# Shaping an antibody Fv against YtxJ

Target, the bacillithiol system protein YtxJ from Sphingobacterium: MNWVPLNNLDQLQQILDSQQVCAIFKHSTTCGISGMAKKNFERFANLSDKSYDVYYLDLLAFREISNQIASIWHIQHQSPQLLILQGDTCIFNASHGEIDFDDLVTYLK

Starting Fv: VH: EVQLVESGGGLVQPGGSLRLSCAASGFTLSKYTIHWVRQAPGKGLEWVASINGYKGTISYADSVKGRFTISADTSKNTAYLQMNSLRAEDTAVYYCAREWIYKRRRGPITVGILDYWGQGTLVTVSS VL: DIQMTQSPSSLSASVGDRVTITCRASQSIDDKLAWYQQKPGKAPKLLIYSANILFSGVPSRFSGSRSGTDFTLTISSLQPEDFATYYCQQYDELPFTFGQGTKVEIK

The site is mostly helical. Target Leu9, Ile65 and Ile72 offer hydrophobic surface, while Gln13, Glu64, Gln68 and the loop residue Asp88 offer polar partners. Binder residues are marked HC (heavy chain) or LC (light chain), unmarked residues are the target's, and numbering is sequential along each chain.

All structures and outcomes here are computed predictions, not laboratory measurements. Each candidate is made from, and compared with, the best design so far, called the template.

## Candidate 1

Q: Would HC Arg104→Trp with LC Asp31→Asn make a stronger or a weaker binder?

A: Weaker, the prediction suggests. In the template, HC Arg104 hydrogen-bonds to His74 and the Ile72 backbone and rests against Asp88, while LC Asp31 bonds to the Glu64 backbone. Tryptophan may be unable to replace arginine's flexible, multiple donors, but the candidate cannot be placed reliably, and either swap could be responsible.

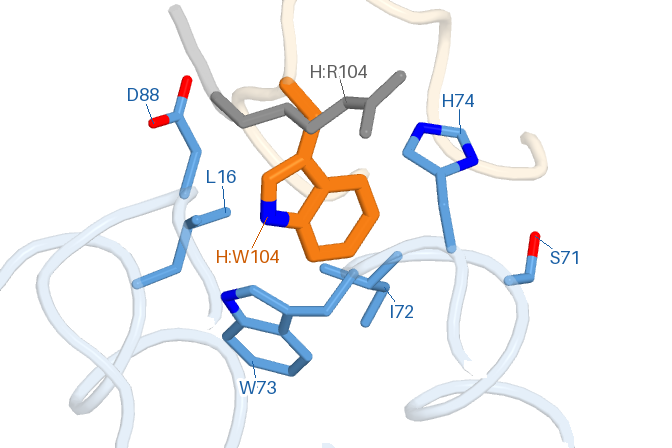
HC Arg104→Trp, with the old side chain gray, the new one orange, and target residues including Ile72, His74 and Asp88 blue. The close-ups each come from a single predicted structure, whose polar contacts are dashed; only those that persist from model to model count as bonds in the text.

## Candidate 2

Q: What's the likely effect of HC Leu114→Ile with LC Asn52→Val?

A: Likely a gain in binding, and both swaps enter the template. HC position 114 has no lasting target contact either way. LC Asn52 grazes Ala61, and valine also brushes Phe62. Elsewhere, LC Ser50 and LC Tyr91 gain hydrogen bonds to Glu64, so the benefit may be indirect.

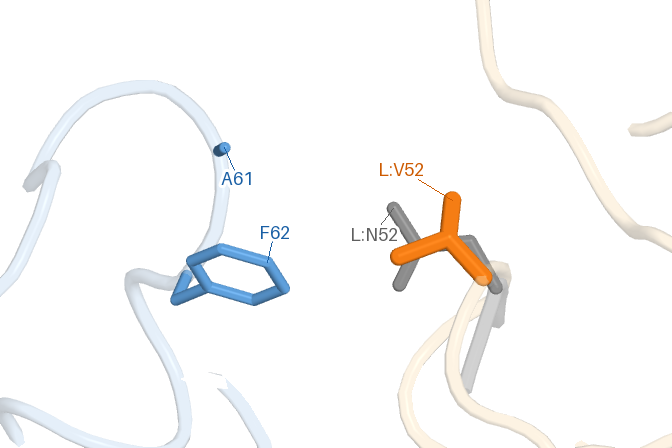
LC Asn52→Val beside target Ala61 and Phe62.

## Candidate 3

Q: What does HC Lys103→Glu mean for target engagement?

A: Stronger engagement is predicted, and the swap is kept. Both residues hydrogen-bond to Gln13 through their backbone, so the contacts do not explain the gain. An acidic side chain might temper the charge of the three arginines that follow it in CDR-H3.

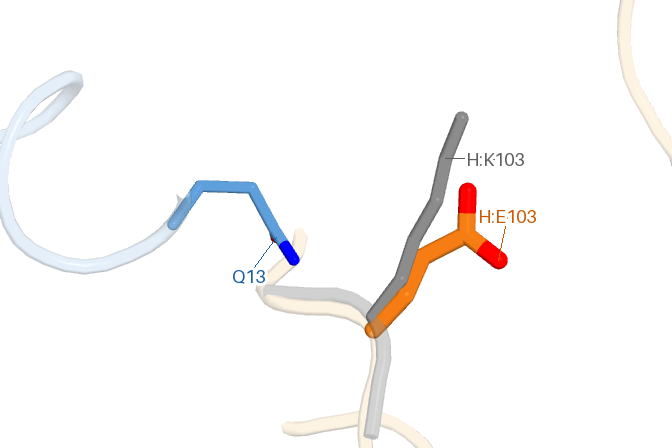
HC Lys103→Glu beside target Gln13.

## Candidate 4

Q: Are HC Arg105→Lys, HC Thr110→Asn and LC Ser50→Thr together favourable or unfavourable?

A: Strongly unfavourable for predicted binding, so the template stays. There, the HC Arg105 backbone bonds to Asp88, HC Thr110 skims Gln68, and LC Ser50 hydrogen-bonds to Glu64. Each swap looks conservative, yet together they yield no dependable complex, leaving the cause unclear.

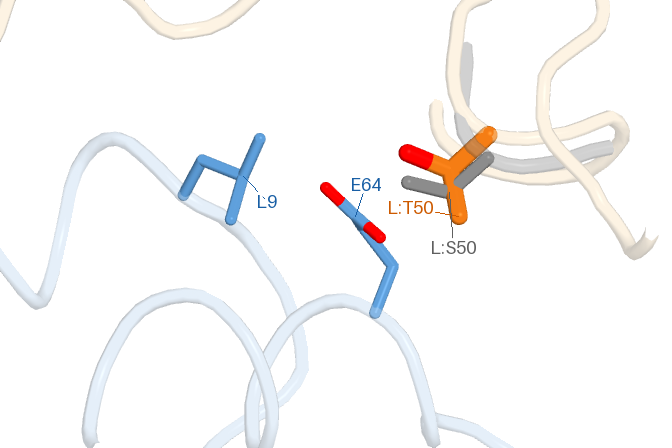
LC Ser50→Thr with target Leu9 and Glu64.

## Candidate 5

Q: Do HC Arg105→Phe and LC Tyr91→Leu leave predicted affinity intact?

A: No, predicted affinity drops sharply, and neither is kept. The template has hydrogen bonds from the HC Arg105 backbone to Asp88 and from LC Tyr91 to Glu64. Phenylalanine removes a positive charge near an acid, and leucine lacks tyrosine's hydroxyl. Either could matter, but the candidate's position is too uncertain to tell.

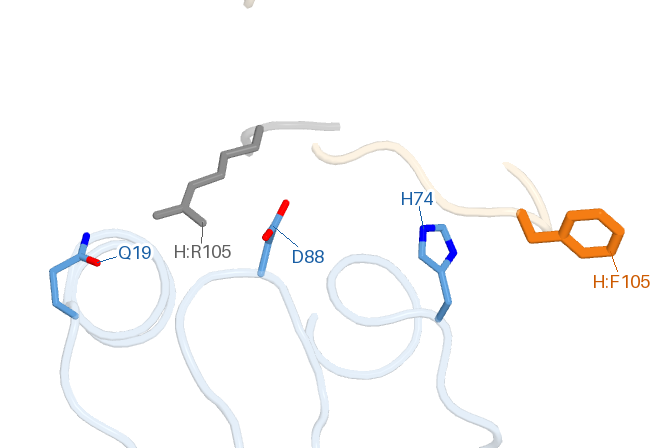
HC Arg105→Phe laid onto the template's pose, with target Gln19, His74 and Asp88.

## Candidate 6

Q: Which label fits HC Tyr102→His with LC Ser50→Trp: beneficial, detrimental or neutral?

A: Detrimental, by a wide predicted margin, so the template stands. HC Tyr102 lies against Leu9, Leu12, Gln13, Leu16, Gln68 and Ile72, and LC Ser50 bonds to Glu64. Histidine may be too polar for that largely hydrophobic patch, or tryptophan may fit poorly beside Glu64. No trustworthy arrangement emerges to settle it.

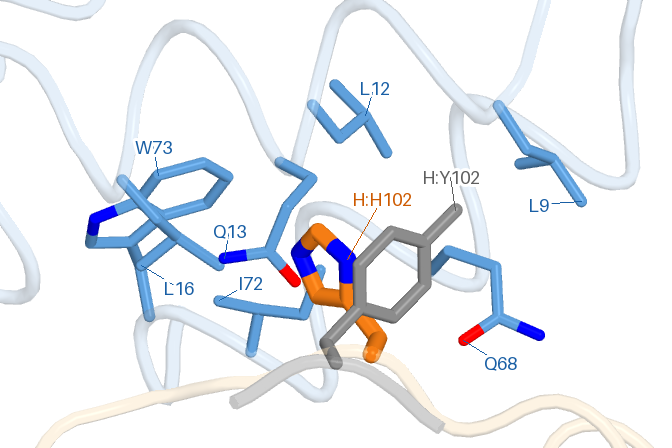
HC Tyr102→His laid onto the template's pose, with target residues including Leu9, Leu12, Leu16 and Ile72.

## Candidate 7

Q: Would HC Tyr102→Leu make a stronger or a weaker binder?

A: Stronger, by prediction, and it becomes the template. Leucine gives up tyrosine's hydrogen bond to the Leu9 backbone and its reach to Leu16 and Gln68, but still meets Leu9, Leu12, Gln13 and Ile72. HC Val111 now also settles against Leu9. A compact hydrophobic fit seems worth more here than the lost bond.

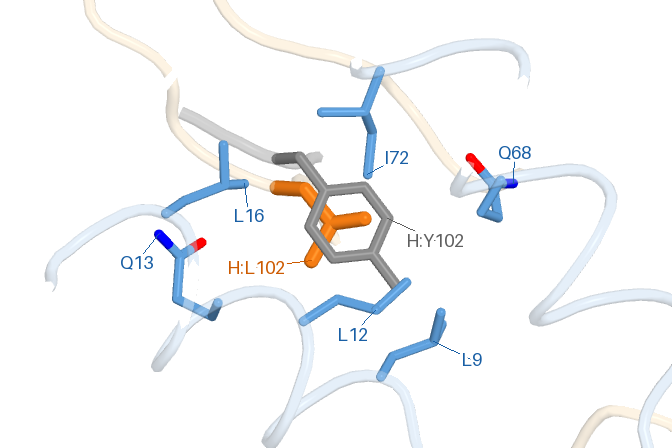
HC Tyr102→Leu among target Leu9, Leu12, Gln13, Leu16, Gln68 and Ile72.

## Candidate 8

Q: What's the likely effect of LC Tyr49→Leu?

A: A large loss in binding is expected, so tyrosine stays. This framework residue both leans on Leu9 and hydrogen-bonds to its backbone. Leucine is shorter and has no hydroxyl, and the candidate finds no convincing placement. Unlike HC position 102, this spot appears to need tyrosine's ring, its hydroxyl or both.

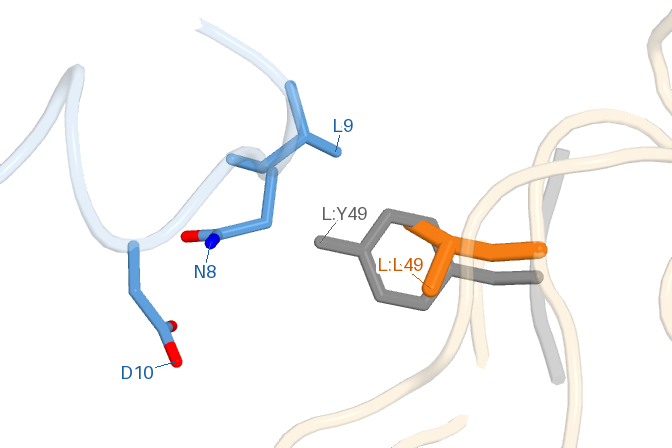
LC Tyr49→Leu with target Asn8, Leu9 and Asp10.

## Candidate 9

Q: What does HC Thr33→Val mean for target engagement?

A: Probably no change in modelled engagement, and the template keeps threonine. Neither side chain at this CDR-H1 position touches the target consistently, so trading a hydroxyl for a methyl group presumably goes unnoticed at the interface.

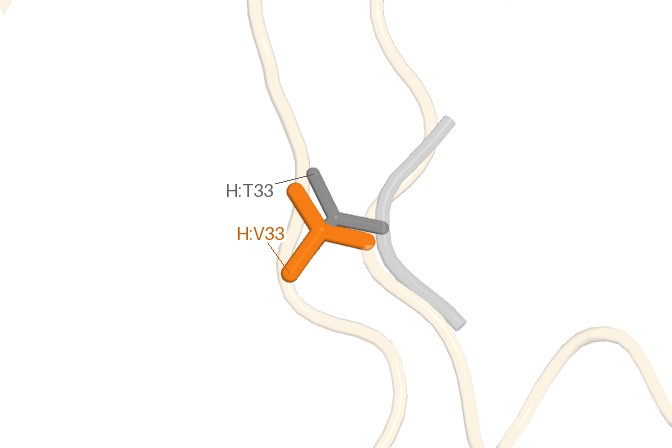
HC Thr33→Val, with no target residue close enough to draw.

## Candidate 10

Q: Are HC Leu102→Ile, HC Glu103→Asp and LC Ser50→Tyr together favourable or unfavourable?

A: Favourable for predicted binding, and all three join the template. HC Ile102 retains Leu9 and Ile72 but lets go of Leu12 and Gln13, while HC Asp103 preserves the backbone bond to Gln13. LC Tyr50 trades serine's hydrogen bond to Glu64 for one to Gln68 and spreads across Leu9, Glu64 and Ile65.

Nearby, LC Lys32 gains contact with Glu64, and LC Tyr91 loses its bond to it. LC Asp30 loses its salt bridge with Arg63 and sits near the like-charged Glu64. The new ring's wider coverage may outweigh these costs, though this candidate isolates no single swap.

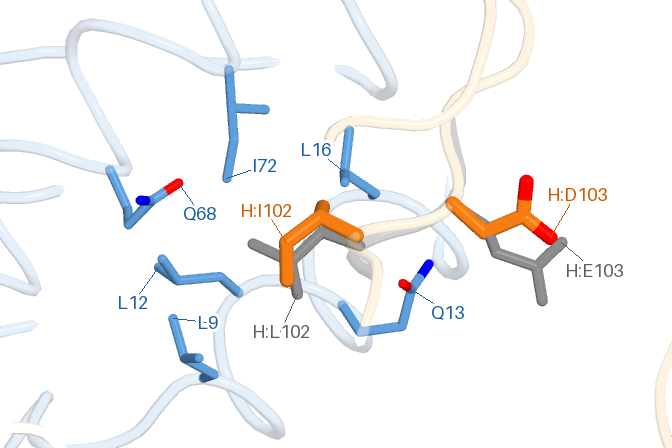
HC Leu102→Ile and HC Glu103→Asp, with target residues including Leu9, Gln13 and Ile72.

## Candidate 11

Q: Does HC Ile109→Asn leave predicted affinity intact?

A: No, computed affinity falls steeply, so isoleucine stays. HC Ile109 rests on Ile72, whereas polar asparagine holds no stable contact. The binder shifts, losing the HC Arg106 backbone bond to Asp88, the LC Tyr50 bond to Gln68 and the LC Lys32 contact with Glu64. This small hydrophobic contact apparently helps position both chains.

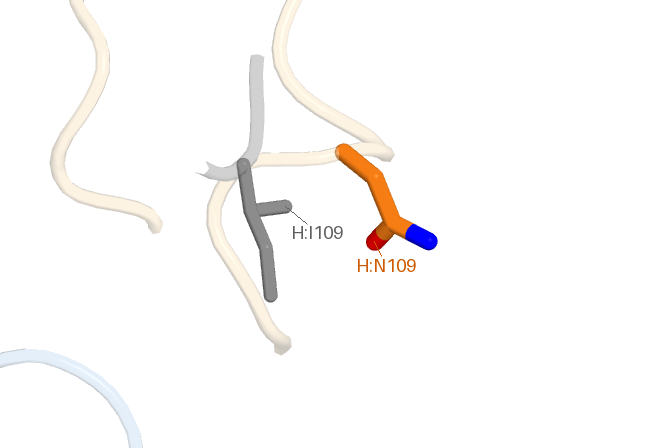
HC Ile109→Asn, with the template laid onto the new pose and no target residue close enough to draw.

## Candidate 12

Q: Which label fits HC Arg106→Ala: beneficial, detrimental or neutral?

A: Neutral, as computed, and the template is unchanged. Alanine loses arginine's hydrogen bond to the Asp88 backbone but keeps the bond from its own backbone to Asp88. The long, charged side chain therefore seems to add little.

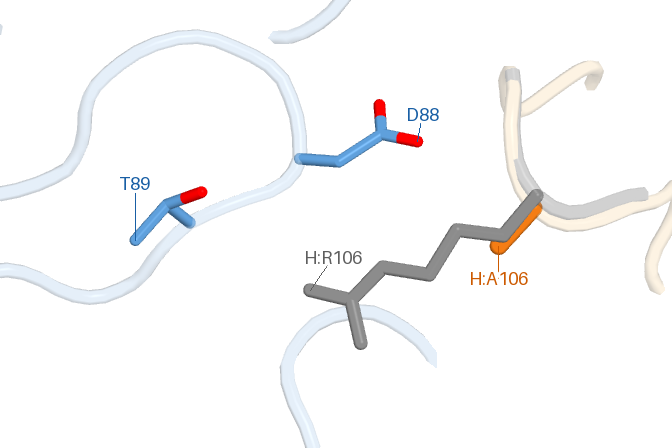
HC Arg106→Ala beside target Asp88 and Thr89.

## Candidate 13

Q: Would HC Ile102→Leu make a stronger or a weaker binder?

A: Neither; it is predicted to be about equivalent, so isoleucine remains. Leucine regains Leu12 and Gln13 alongside Leu9 and Ile72, without evident benefit. This suggests that the gain in candidate 10 comes from LC Tyr50, HC Asp103 or both.

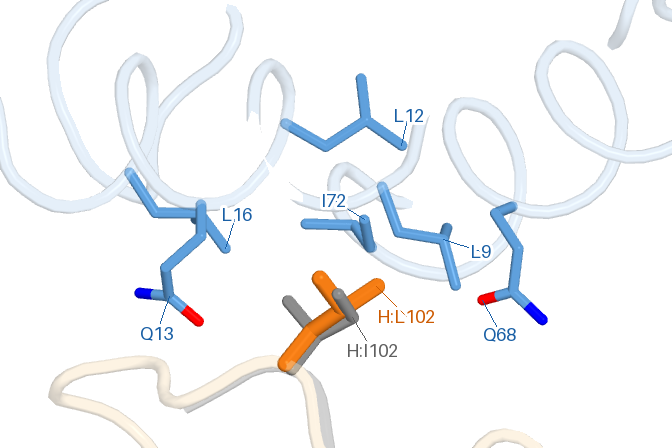
HC Ile102→Leu with target residues including Leu9, Leu12, Gln13 and Ile72.

## Candidate 14

Q: What's the likely effect of HC Ile101→Gln, HC Asp103→Val and LC Tyr50→Arg?

A: A large predicted loss in binding, so none is kept. In the template, HC Ile101 grazes Gln13, the HC Asp103 backbone bonds to it, and LC Tyr50 covers Leu9, Glu64 and Ile65 while bonding to Gln68. Losing the ring or the acid could hurt, but the complex is too uncertain to assign a cause.

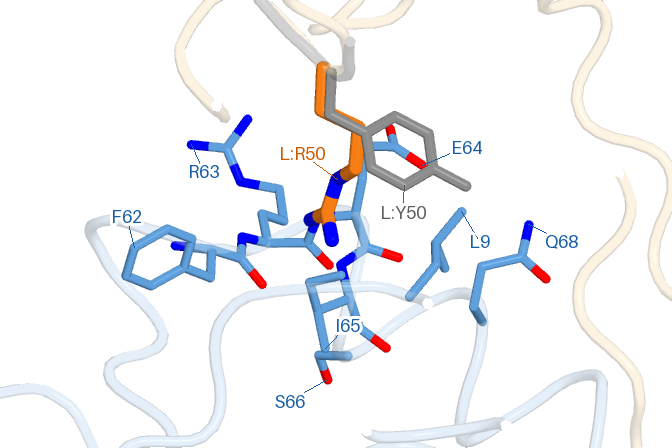
LC Tyr50→Arg laid onto the template's pose, with target residues including Leu9, Glu64, Ile65 and Gln68.

## The resulting design

The best design overall is candidate 10: VH: EVQLVESGGGLVQPGGSLRLSCAASGFTLSKYTIHWVRQAPGKGLEWVASINGYKGTISYADSVKGRFTISADTSKNTAYLQMNSLRAEDTAVYYCAREWIIDRRRGPITVGIIDYWGQGTLVTVSS VL: DIQMTQSPSSLSASVGDRVTITCRASQSIDDKLAWYQQKPGKAPKLLIYYAVILFSGVPSRFSGSRSGTDFTLTISSLQPEDFATYYCQQYDELPFTFGQGTKVEIK

Relative to the start, it carries HC Tyr102→Ile, HC Lys103→Asp, HC Leu114→Ile, LC Ser50→Tyr and LC Asn52→Val. Its predicted binding is far better, with moderate confidence in the modelled interface.

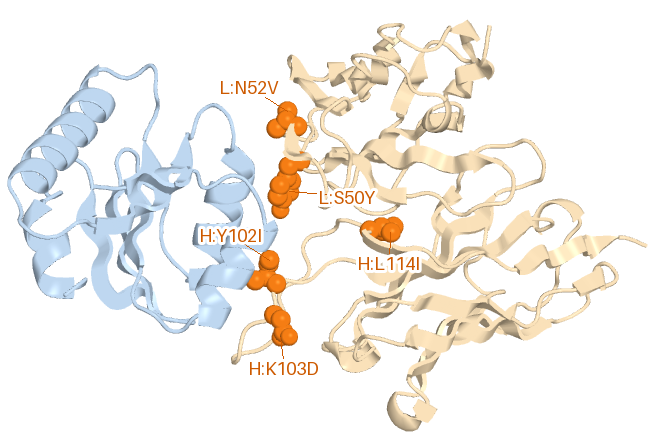
The whole final complex, with the target pale blue, the binder pale orange, and side chains that differ from the start as orange spheres.

## What this target wants

The predictions favour hydrophobic cover for Leu9 and Ile72: leucine or isoleucine at HC 102 and isoleucine at HC 109, with HC Trp100 and HC Val111 also meeting Leu9. They favour LC Tyr49, which pairs ring contact with a hydrogen bond. LC Tyr50 does likewise, although its contribution is never isolated.

HC positions 103, 105 and 106 bond to Gln13 or Asp88 through their backbones. An acid is favoured over lysine at HC 103, and alanine suffices at HC 106.

The clearest swaps to avoid are polar asparagine at HC 109 and leucine at LC 49. Replacements of HC Arg104, HC Arg105 and LC Tyr91, and threonine, tryptophan or arginine at LC 50, appear only in disfavoured combinations, so the predictions argue against them less firmly.